# Designing a helical binder against a pentapeptide repeat-containing protein

The target is a pentapeptide repeat-containing protein from 16SrIII; the sequence shown may be one domain of it.

Target sequence: ELKDEGFTARELRDAGYKIEELKNVGYTARELKDAVFSYKDLRFVGYTDKELKDAGVTAREIYKYLPYTYKINDLRAIGYTVKEFKDDGFTSTELKDAGFIAKELKAAGYTLKELKDAGFTSKELKDAGFTAKELKDAGFNI

Starting binder: SRAEKRRRLAELWRQLFRLYDQMETIEETGGDPEEFKRLKKEYKRIFKESRKVERELEEEAAQ

Predicted structure:
């Protein structure tokens, strides 16, 4: 097998081998993702949501194809964290609209400005652990 | 078998992507809203089936 010869999944993909062929000879979902096979390609060989997440498929990649069934909370149920949503470019507004609270967003690294712009109240931000000084510096009037 | 369940899951996702593409086309062209509604219902049904197969695969992996 070409895998036993030490070829990477990327090298075989570039040579024209199909994802099914690479999976059948034992390349992992992570190796196939690293070889730049698309999210659709990975779905077409039967990987589960958990396997795709563990292989590095982002919440944003999945979200594109789930507009009528999965919502952000469904992606959370797969195992994506608030930090991973942030890293994948989900806005504080999108997460607030999905029902995430200010404490969760703060812990994931969203800034006070982002949370203010998303519409969290000063009370919600205080309850999330922002100090009076931080709120004043961000432009909240007391 | 796990191989059979993976093949079934892959087929369900092929159908989901095809339905998604059809629904996008209707939205882009201003097509028939009743056809869009029918496709959306079918999309949700097939997605539910995919979740069942995923749970079966996850349960077997936990052994």
């Amino acid at each position: 097998e070409l895998k036993d010869e030490g070829f990477t999944a990327r090298e075989l993909r570039d040579a024209g081998y199909k994802i099914e062929e690479l999976k059948n000879v034992g390349y992992t979902a992570r190796e196939l993702k690293d070889a730049v096979f698309s999210y659709k390609d990975l779905r077409f060989v039967g990987y589960t949501d958990k396997e795709l997440k563990d292989a590095g498929v982002t919440a944003r990649e999945i979200y594109k194809y789930l507009p009528y069934t999965y919502k952000i909370n469904d992606l959370r149920a797969i195992g994506y964290t608030v930090k991973e949503f942030k890293d994948d470019g989900f806005t504080s507004t999108e997460l607030k609209d999905a029902g995430f609270i200010a404490k969760e967003l703060k812990a994931a690294g969203y800034t006070l400005k982002e949370l203010k712009d998303a519409g969290f109240t000063s009370k919600e931000l205080k309850d999330a652990g922002f100090t009076a000084k931080e709120l004043k510096d961000a432009g909240f009037n007391i | 078998s796990r191989a059979e369940k993976r093949r079934r899951l892959a087929e369900l996702w092929r159908q989901l992507f095809r339905l998604y593409d059809q629904m996008e086309t209707i939205e882009e062209t201003g097509g028939d809203p009743e056809e869009f509604k029918r496709l959306k219902k079918e999309y949700k049904r097939i997605f539910k089936e995919s979740r069942k197969v995923e749970r079966e695969l996850e349960e077997e992996a936990a052994q």

The structures and the binding effects described here are all computed predictions; none has been measured.

## Trial 1: W to Y at position 13

W13 sat on the binder's first helix, packed against target residues R43 and L66. The replacement exchanged it for a smaller aromatic that carries a hydroxyl.

W to Y at position 13: no real change in predicted binding. The working design stayed as it was. In the model, Y13 still packed on R43 and L66 and added hydrogen bonds to R43 and Y70 of the target. Nearby, binder L9 lost its packing on T48, while binder Y43 gained packing on Y68. Probably the new polar contacts made up for the smaller ring.

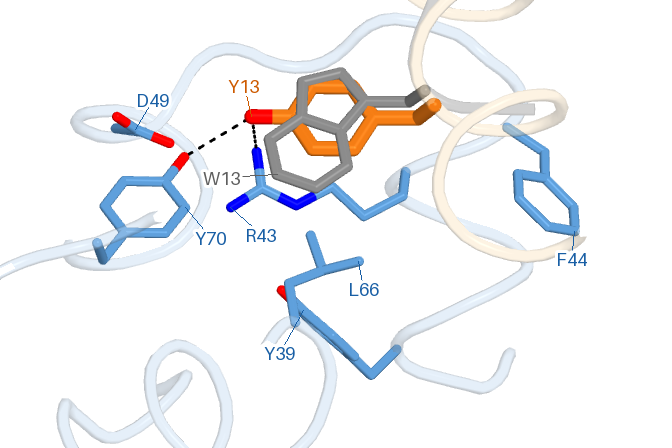
W13Y in close-up, with the old side chain gray, the new one orange and target residues Y39, R43, F44, D49, L66 and Y70 blue. Throughout, dashed lines are the polar contacts of just the one model drawn; a bond that most other predictions lack is treated as absent in the text.

## Trial 2: R to N at position 6, A to W at position 10, F to E at position 47

Three replacements were made together. On the first helix, R6 formed a salt bridge with target E51 and a hydrogen bond to the backbone of G46, though it lay near the like-charged K23. A10 packed on F44 and V45. On the second helix, F47 packed on T69 and Y70.

Relative to the working design, the triple replacement was predicted to bind far worse, and it was set aside. The model could not place any of the three new side chains reliably, so their contacts are unknown. One plausible reason is size: W is far bulkier than the A it replaced. The trial cannot separate that from the other two changes.

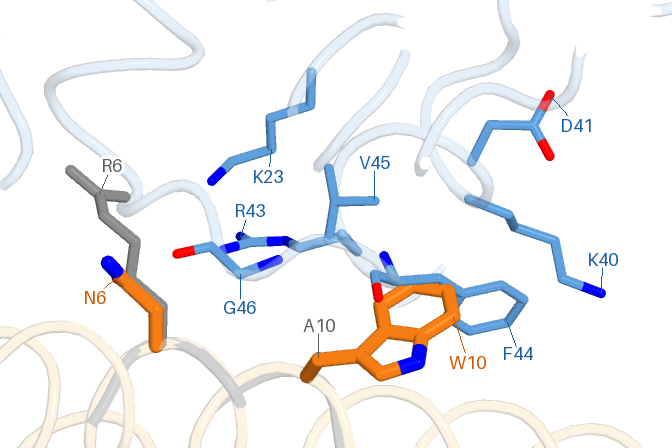
A10W and R6N in close-up, the variant laid onto the earlier design's pose, with target residues K23, K40, D41, R43, F44, V45 and G46.

## Trial 3: K to H at position 44

K44, on the second helix, made only slight contact with target Y68 and T69.

The predicted interface with H at position 44 was about equal to that of the working design, which was kept. H44 made no lasting contact with the target. The old side chain had contributed little there, so little was probably lost.

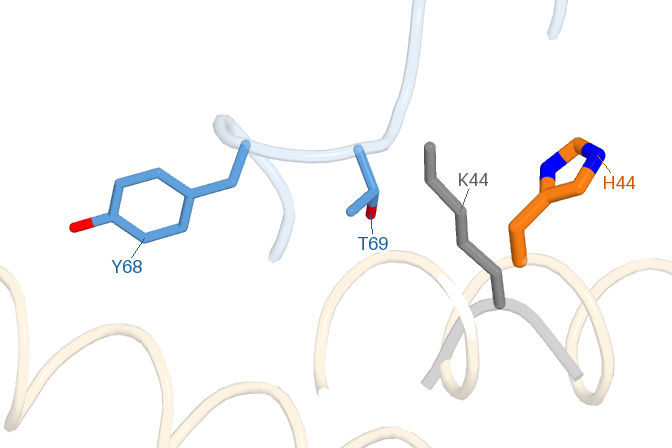
K44H in close-up, with target residues Y68 and T69.

## Trial 4: F to M at position 47

F47 packed on target T69 and Y70 from the second helix. This replacement tested a flexible hydrophobic side chain in place of the aromatic ring.

F to M at position 47: about the same predicted binding, with the working design unchanged. M47 made only light contact with L66 and T69. Binder R51 also moved its salt bridge from target D49 to D74. The side chain stayed hydrophobic, which may be why the thinner contact cost so little.

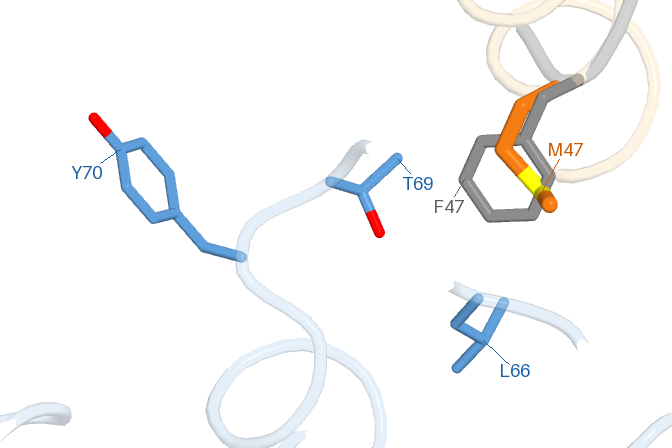
F47M in close-up, with target residues L66, T69 and Y70.

## Trial 5: E to D at position 54

E54, near the end of the second helix, formed a salt bridge with target R43, packed on T48 and D49, and hydrogen-bonded to the backbone of D49. Its negative charge also lay close to that of D49. The replacement kept the charge on a shorter side chain.

Relative to the working design, D at position 54 was predicted to bind better, and it was carried forward. D54 kept the packing and the backbone hydrogen bond but lost the salt bridge with R43, and it still sat near D49's like charge. Binder E58 now packed on T48, though it came close to the like-charged E51. These contacts do not clearly explain the gain.

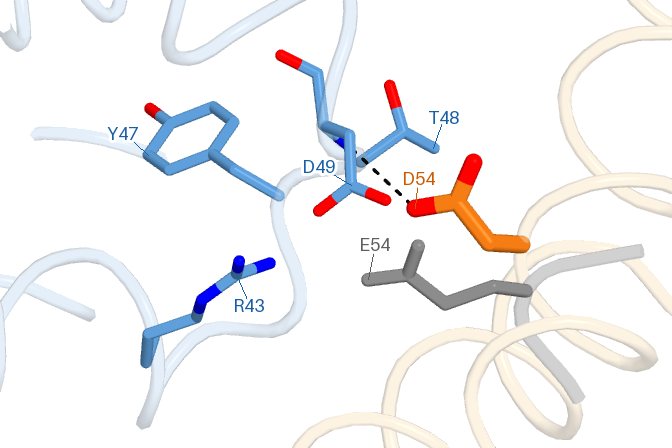
E54D in close-up, with target residues R43, Y47, T48 and D49.

## Trial 6: L to I at position 16, Y to N at position 20, Y to V at position 43

In the working design, now with D54, L16 on the first helix had no steady contact with the target. Y20, on the same helix, packed on Y65 and L66 and hydrogen-bonded to the backbone of K64. Y43, on the second helix, only grazed Y65 and L66.

The predicted interface of the triple replacement was better than that of the working design, so all three changes were carried forward. I16 and V43 both packed on T69. N20 packed on L66 and Y68, with hydrogen bonds to T69 and to the backbone of Y68. Binder W13 also reached T69, and F17 reached L66. Small hydrophobic side chains and a compact polar one probably suit this mixed surface, but the three effects cannot be separated.

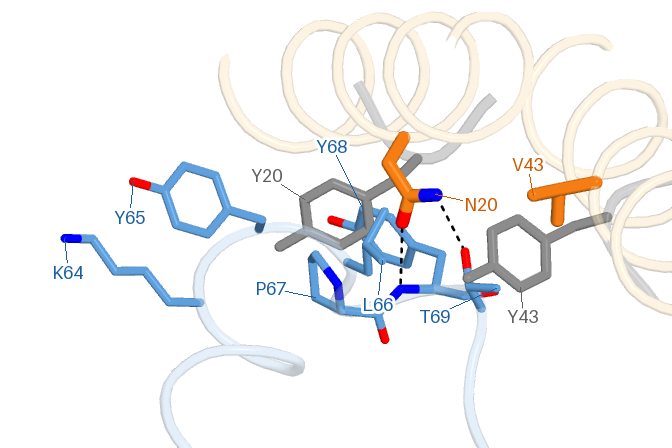
Y20N and Y43V in close-up, with target residues K64, Y65, L66, P67, Y68 and T69.

## Trial 7: R to T at position 6

R6 still formed its salt bridge with target E51 and its hydrogen bond to the backbone of G46, and it now packed on G46 as well. K23 remained an unfavorable like-charged neighbor.

R to T at position 6: roughly unchanged predicted binding, and no change to the working design. T6 kept only the packing on G46. Losing the attraction to E51 may have been offset by losing the repulsion from K23.

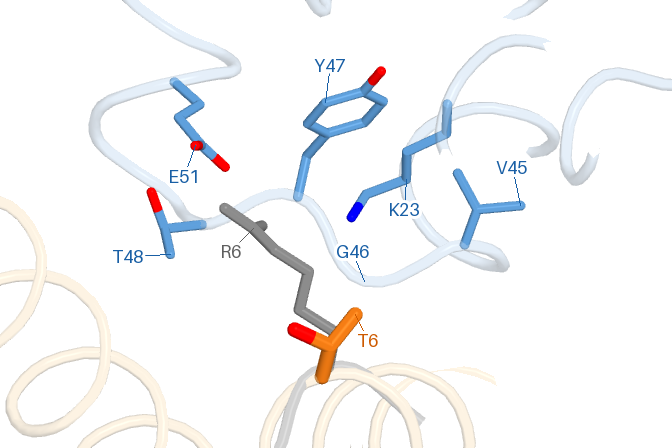
R6T in close-up, with target residues K23, V45, G46, Y47, T48 and E51.

## Trial 8: R to H at position 6, F to L at position 17, E to M at position 58

R6 had the contacts just described. F17, in the middle of the first helix, packed on a broad patch of the target: Y39, K40, R43, F44, Y65 and L66. E58, near the end of the second helix, hydrogen-bonded to T48 and packed on T48 and K50, close to the like-charged E51.

Relative to the working design, this combination was predicted to bind worse, and it was not kept. H6 held only the hydrogen bond to the backbone of G46, L17 packed on just K40, F44 and L66, and M58 on K50 alone. The loss of F17's broad aromatic surface is a likely contributor, though the trial does not isolate it.

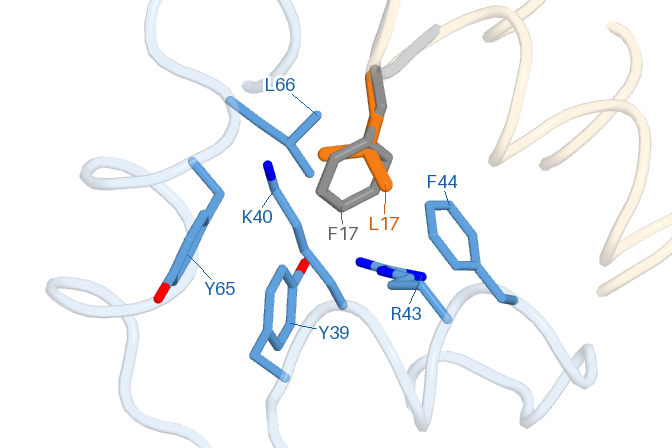
F17L in close-up, with target residues Y39, K40, R43, F44, Y65 and L66.

## Trial 9: L to I at position 9, D to S at position 54, E to D at position 58

L9, on the first helix, packed on target T48. D54 packed on T48 and hydrogen-bonded to the backbone of D49, while E58 touched T48 and K50.

The predicted interface with these three replacements was worse than that of the working design, which stayed in place. I9 packed on G46 instead of T48. S54 kept its packing on T48 but lost the hydrogen bond, and binder R51 lost its salt bridge with D49. D58 kept all of E58's contacts. The lost polar contacts around D49 may account for part of the decline.

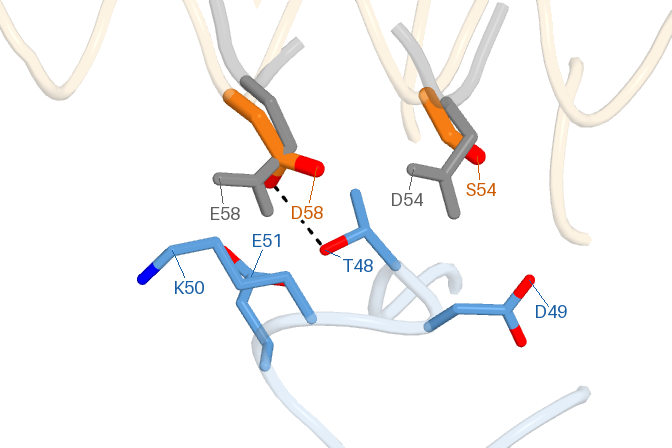
E58D and D54S in close-up, with target residues T48, D49, K50 and E51.

## Trial 10: E to D at position 27, V to A at position 43, D to E at position 54

E27, at the far end of the first helix, hydrogen-bonded to target Y68 and packed on it. V43 packed on T69. The replacement at position 54 restored the starting residue.

E to D at 27, V to A at 43 and D to E at 54: a worse binder by prediction, and not adopted. D27 kept both contacts with Y68, but A43 hardly reached T69. E54 regained the salt bridge with R43 and the packing on D49. The smaller A probably filled the space beside T69 less well, although the change at 54 may also have mattered.

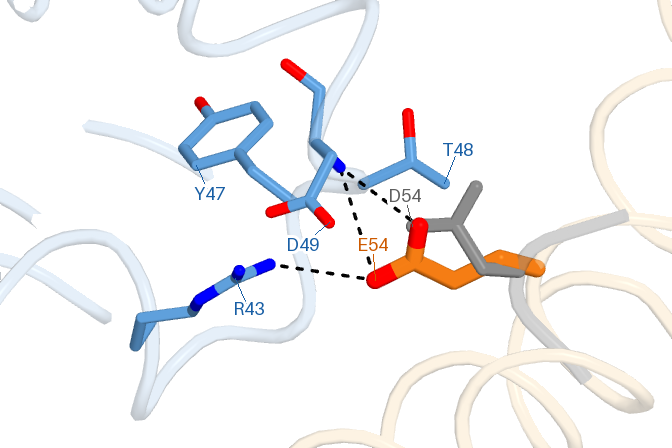
D54E in close-up, with target residues R43, Y47, T48 and D49.

## Trial 11: A to S at position 10, E to R at position 27, E to G at position 58

A10 packed on target F44 and V45, E27 contacted Y68, and E58 contacted T48 and K50.

Relative to the working design, this trio was predicted to bind about equally well, so nothing was carried forward. S10 packed on F44 and hydrogen-bonded to its backbone, and R27 kept the hydrogen bond to Y68. G58, with no side chain, had no steady contact. S is only slightly larger than A, which probably let it fit the same space.

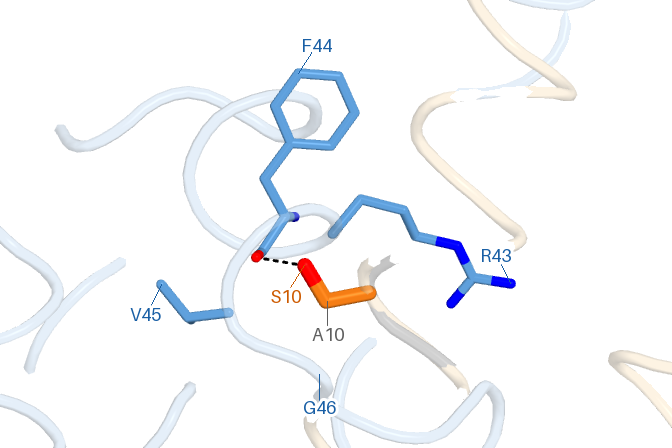
A10S in close-up, with target residues R43, F44, V45 and G46.

## Trial 12: F to L at position 17, F to L at position 47, E to R at position 58

F17 covered its broad patch around F44 and L66. F47 packed on target T69, Y70 and D74, and E58 on T48 and K50.

The predicted interface of this variant was worse than that of the working design, which was retained. L17 lost contact with Y39 and R43, L47 lost D74, and R58 only brushed K50. R58 also placed a positive charge near K50's, a possible source of repulsion alongside the lost aromatic surface.

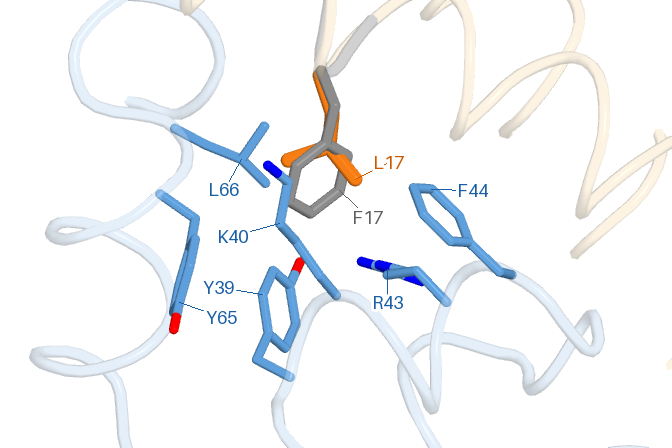
F17L in close-up, with target residues Y39, K40, R43, F44, Y65 and L66.

## Trial 13: F to S at position 17, F to S at position 36, V to A at position 43

F17 packed on its six target residues, F36 on the second helix packed on Y68, and V43 packed on T69.

F to S at 17 and 36 with V to A at 43: a far worse binder by prediction, and rejected. S17 packed only on F44 and hydrogen-bonded to Y65, S36 had no steady contact, and A43 hardly met T69. Two small polar side chains probably could not replace the hydrophobic surface of two aromatic rings.

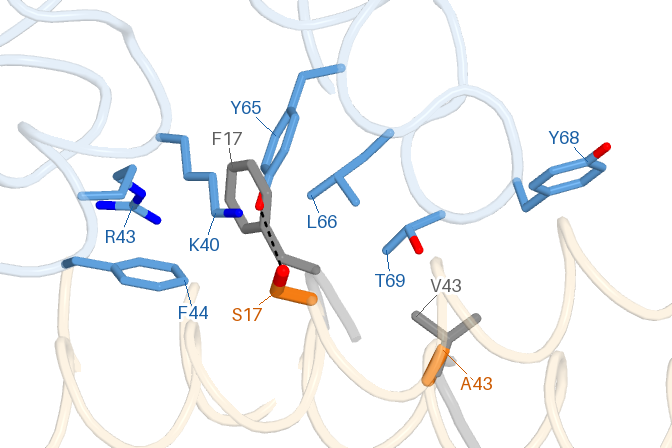
F17S and V43A in close-up, with target residues K40, R43, F44, Y65, L66, Y68 and T69.

## Trial 14: A to K at position 10, F to V at position 17, L to D at position 57

A10 packed on target F44 and V45, F17 on its broad patch, and L57, near the end of the second helix, on T48.

Relative to the working design, this variant was predicted to bind far worse, and it was dropped. K10 formed a salt bridge with target E20 and packed on V45 and G46, but V17 touched only F44 and D57 scarcely met T48. Binder R6 and L9 also lost contacts. The new salt bridge probably could not repay so much lost hydrophobic contact.

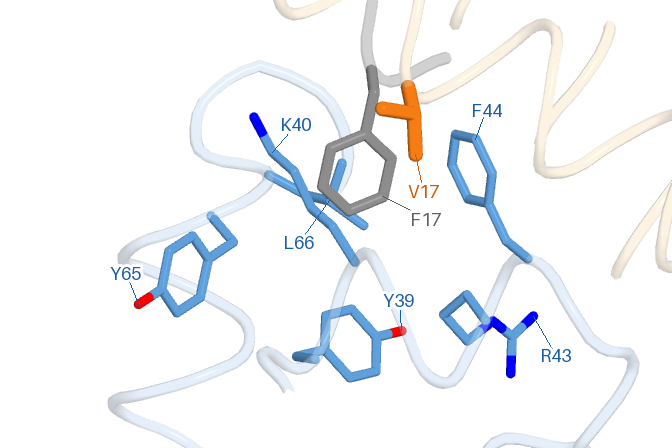
F17V in close-up, with target residues Y39, K40, R43, F44, Y65 and L66.

## Trial 15: A to I at position 10, W to E at position 13, I to F at position 16

A10 packed on target F44 and V45. W13 packed on R43, L66, T69 and Y70, and I16 on T69.

The predicted interface with these replacements was far worse than that of the working design, which remained unchanged. I10 gained packing on G46, and F16 still packed on T69. E13 formed a salt bridge with R43 but lost L66, T69 and Y70, and its charge lay close to that of D49. That exchange of aromatic surface for charge is a likely contributor.

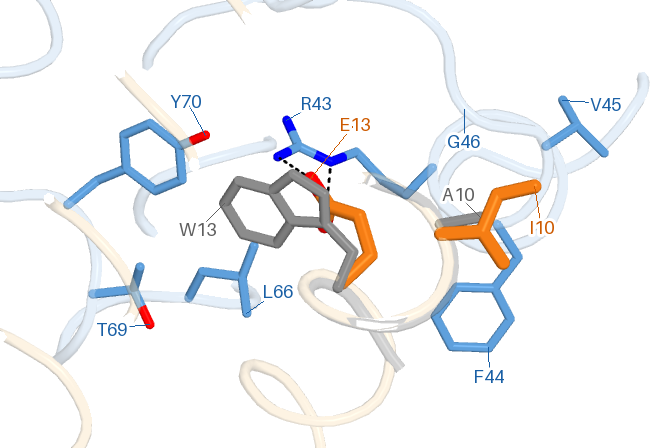
W13E and A10I in close-up, with target residues R43, F44, V45, G46, L66, T69 and Y70.

## Trial 16: L to M at position 57

L57 packed on target T48.

L to M at position 57: much the same predicted binding, so the working design stood. M57 kept the packing on T48. Binder R2 gained a salt bridge with E51, and L9 gained packing on G46. One hydrophobic side chain probably served here as well as another.

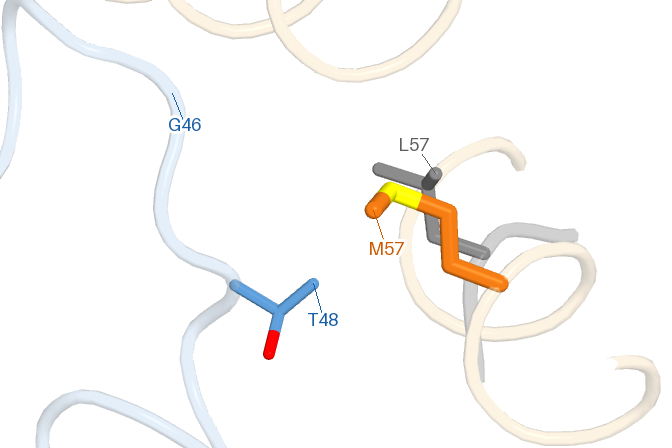
L57M in close-up, with target residues G46 and T48.

## The final design

The best design was the one reached in trial 6, carrying L16I, Y20N, Y43V and E54D. It was predicted to bind far better than the starting binder.

Final binder: SRAEKRRRLAELWRQIFRLNDQMETIEETGGDPEEFKRLKKEVKRIFKESRKVDRELEEEAAQ

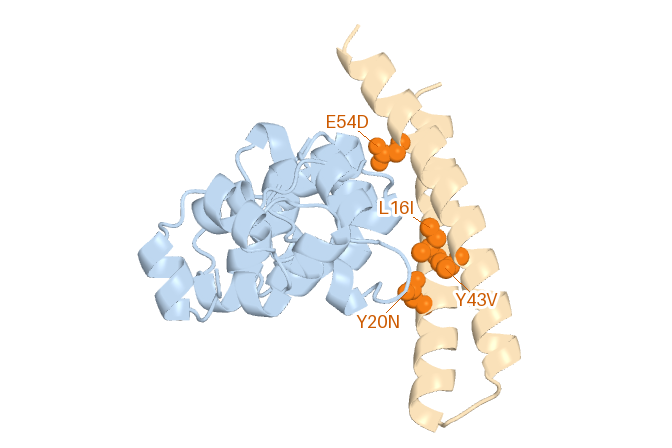
The whole final complex, with the target pale blue, the binder pale orange and the side chains that differ from the start shown as orange spheres.

## What this target wants from a binder

The predictions favor a hydrophobic core on the first helix. F17 spans Y39, K40, R43, F44, Y65 and L66, and every variant that replaced it with L, V or S was predicted to be worse, though always alongside other changes. At position 13 an aromatic appears to suit R43 and L66: Y matched W in the starting binder, while E appeared only in a much weaker combination. Position 10 seems to need a small residue against F44. S was tolerated, whereas W, K and I all appeared in far weaker combinations.

Around T69, I16, N20 and V43 arrived together with a predicted gain. V at 43 looks preferable to A, which appeared in two weaker combinations. Position 47 accepted M in place of F in the starting binder, so a hydrophobic residue seems sufficient; E there is a risk.

Near T48 and D49, D at position 54 is the best-supported single change, and a hydrophobic residue, L or M, serves at 57. Positions 6 and 44 appear forgiving, since T and H respectively made little predicted difference. Position 58 may be too, as G was tolerated in combination.

The main things to avoid are trading the central hydrophobic contacts for charged or small polar groups, and crowding position 10. A new salt bridge did not rescue either variant that lost such contacts, although neither trial isolates the cause.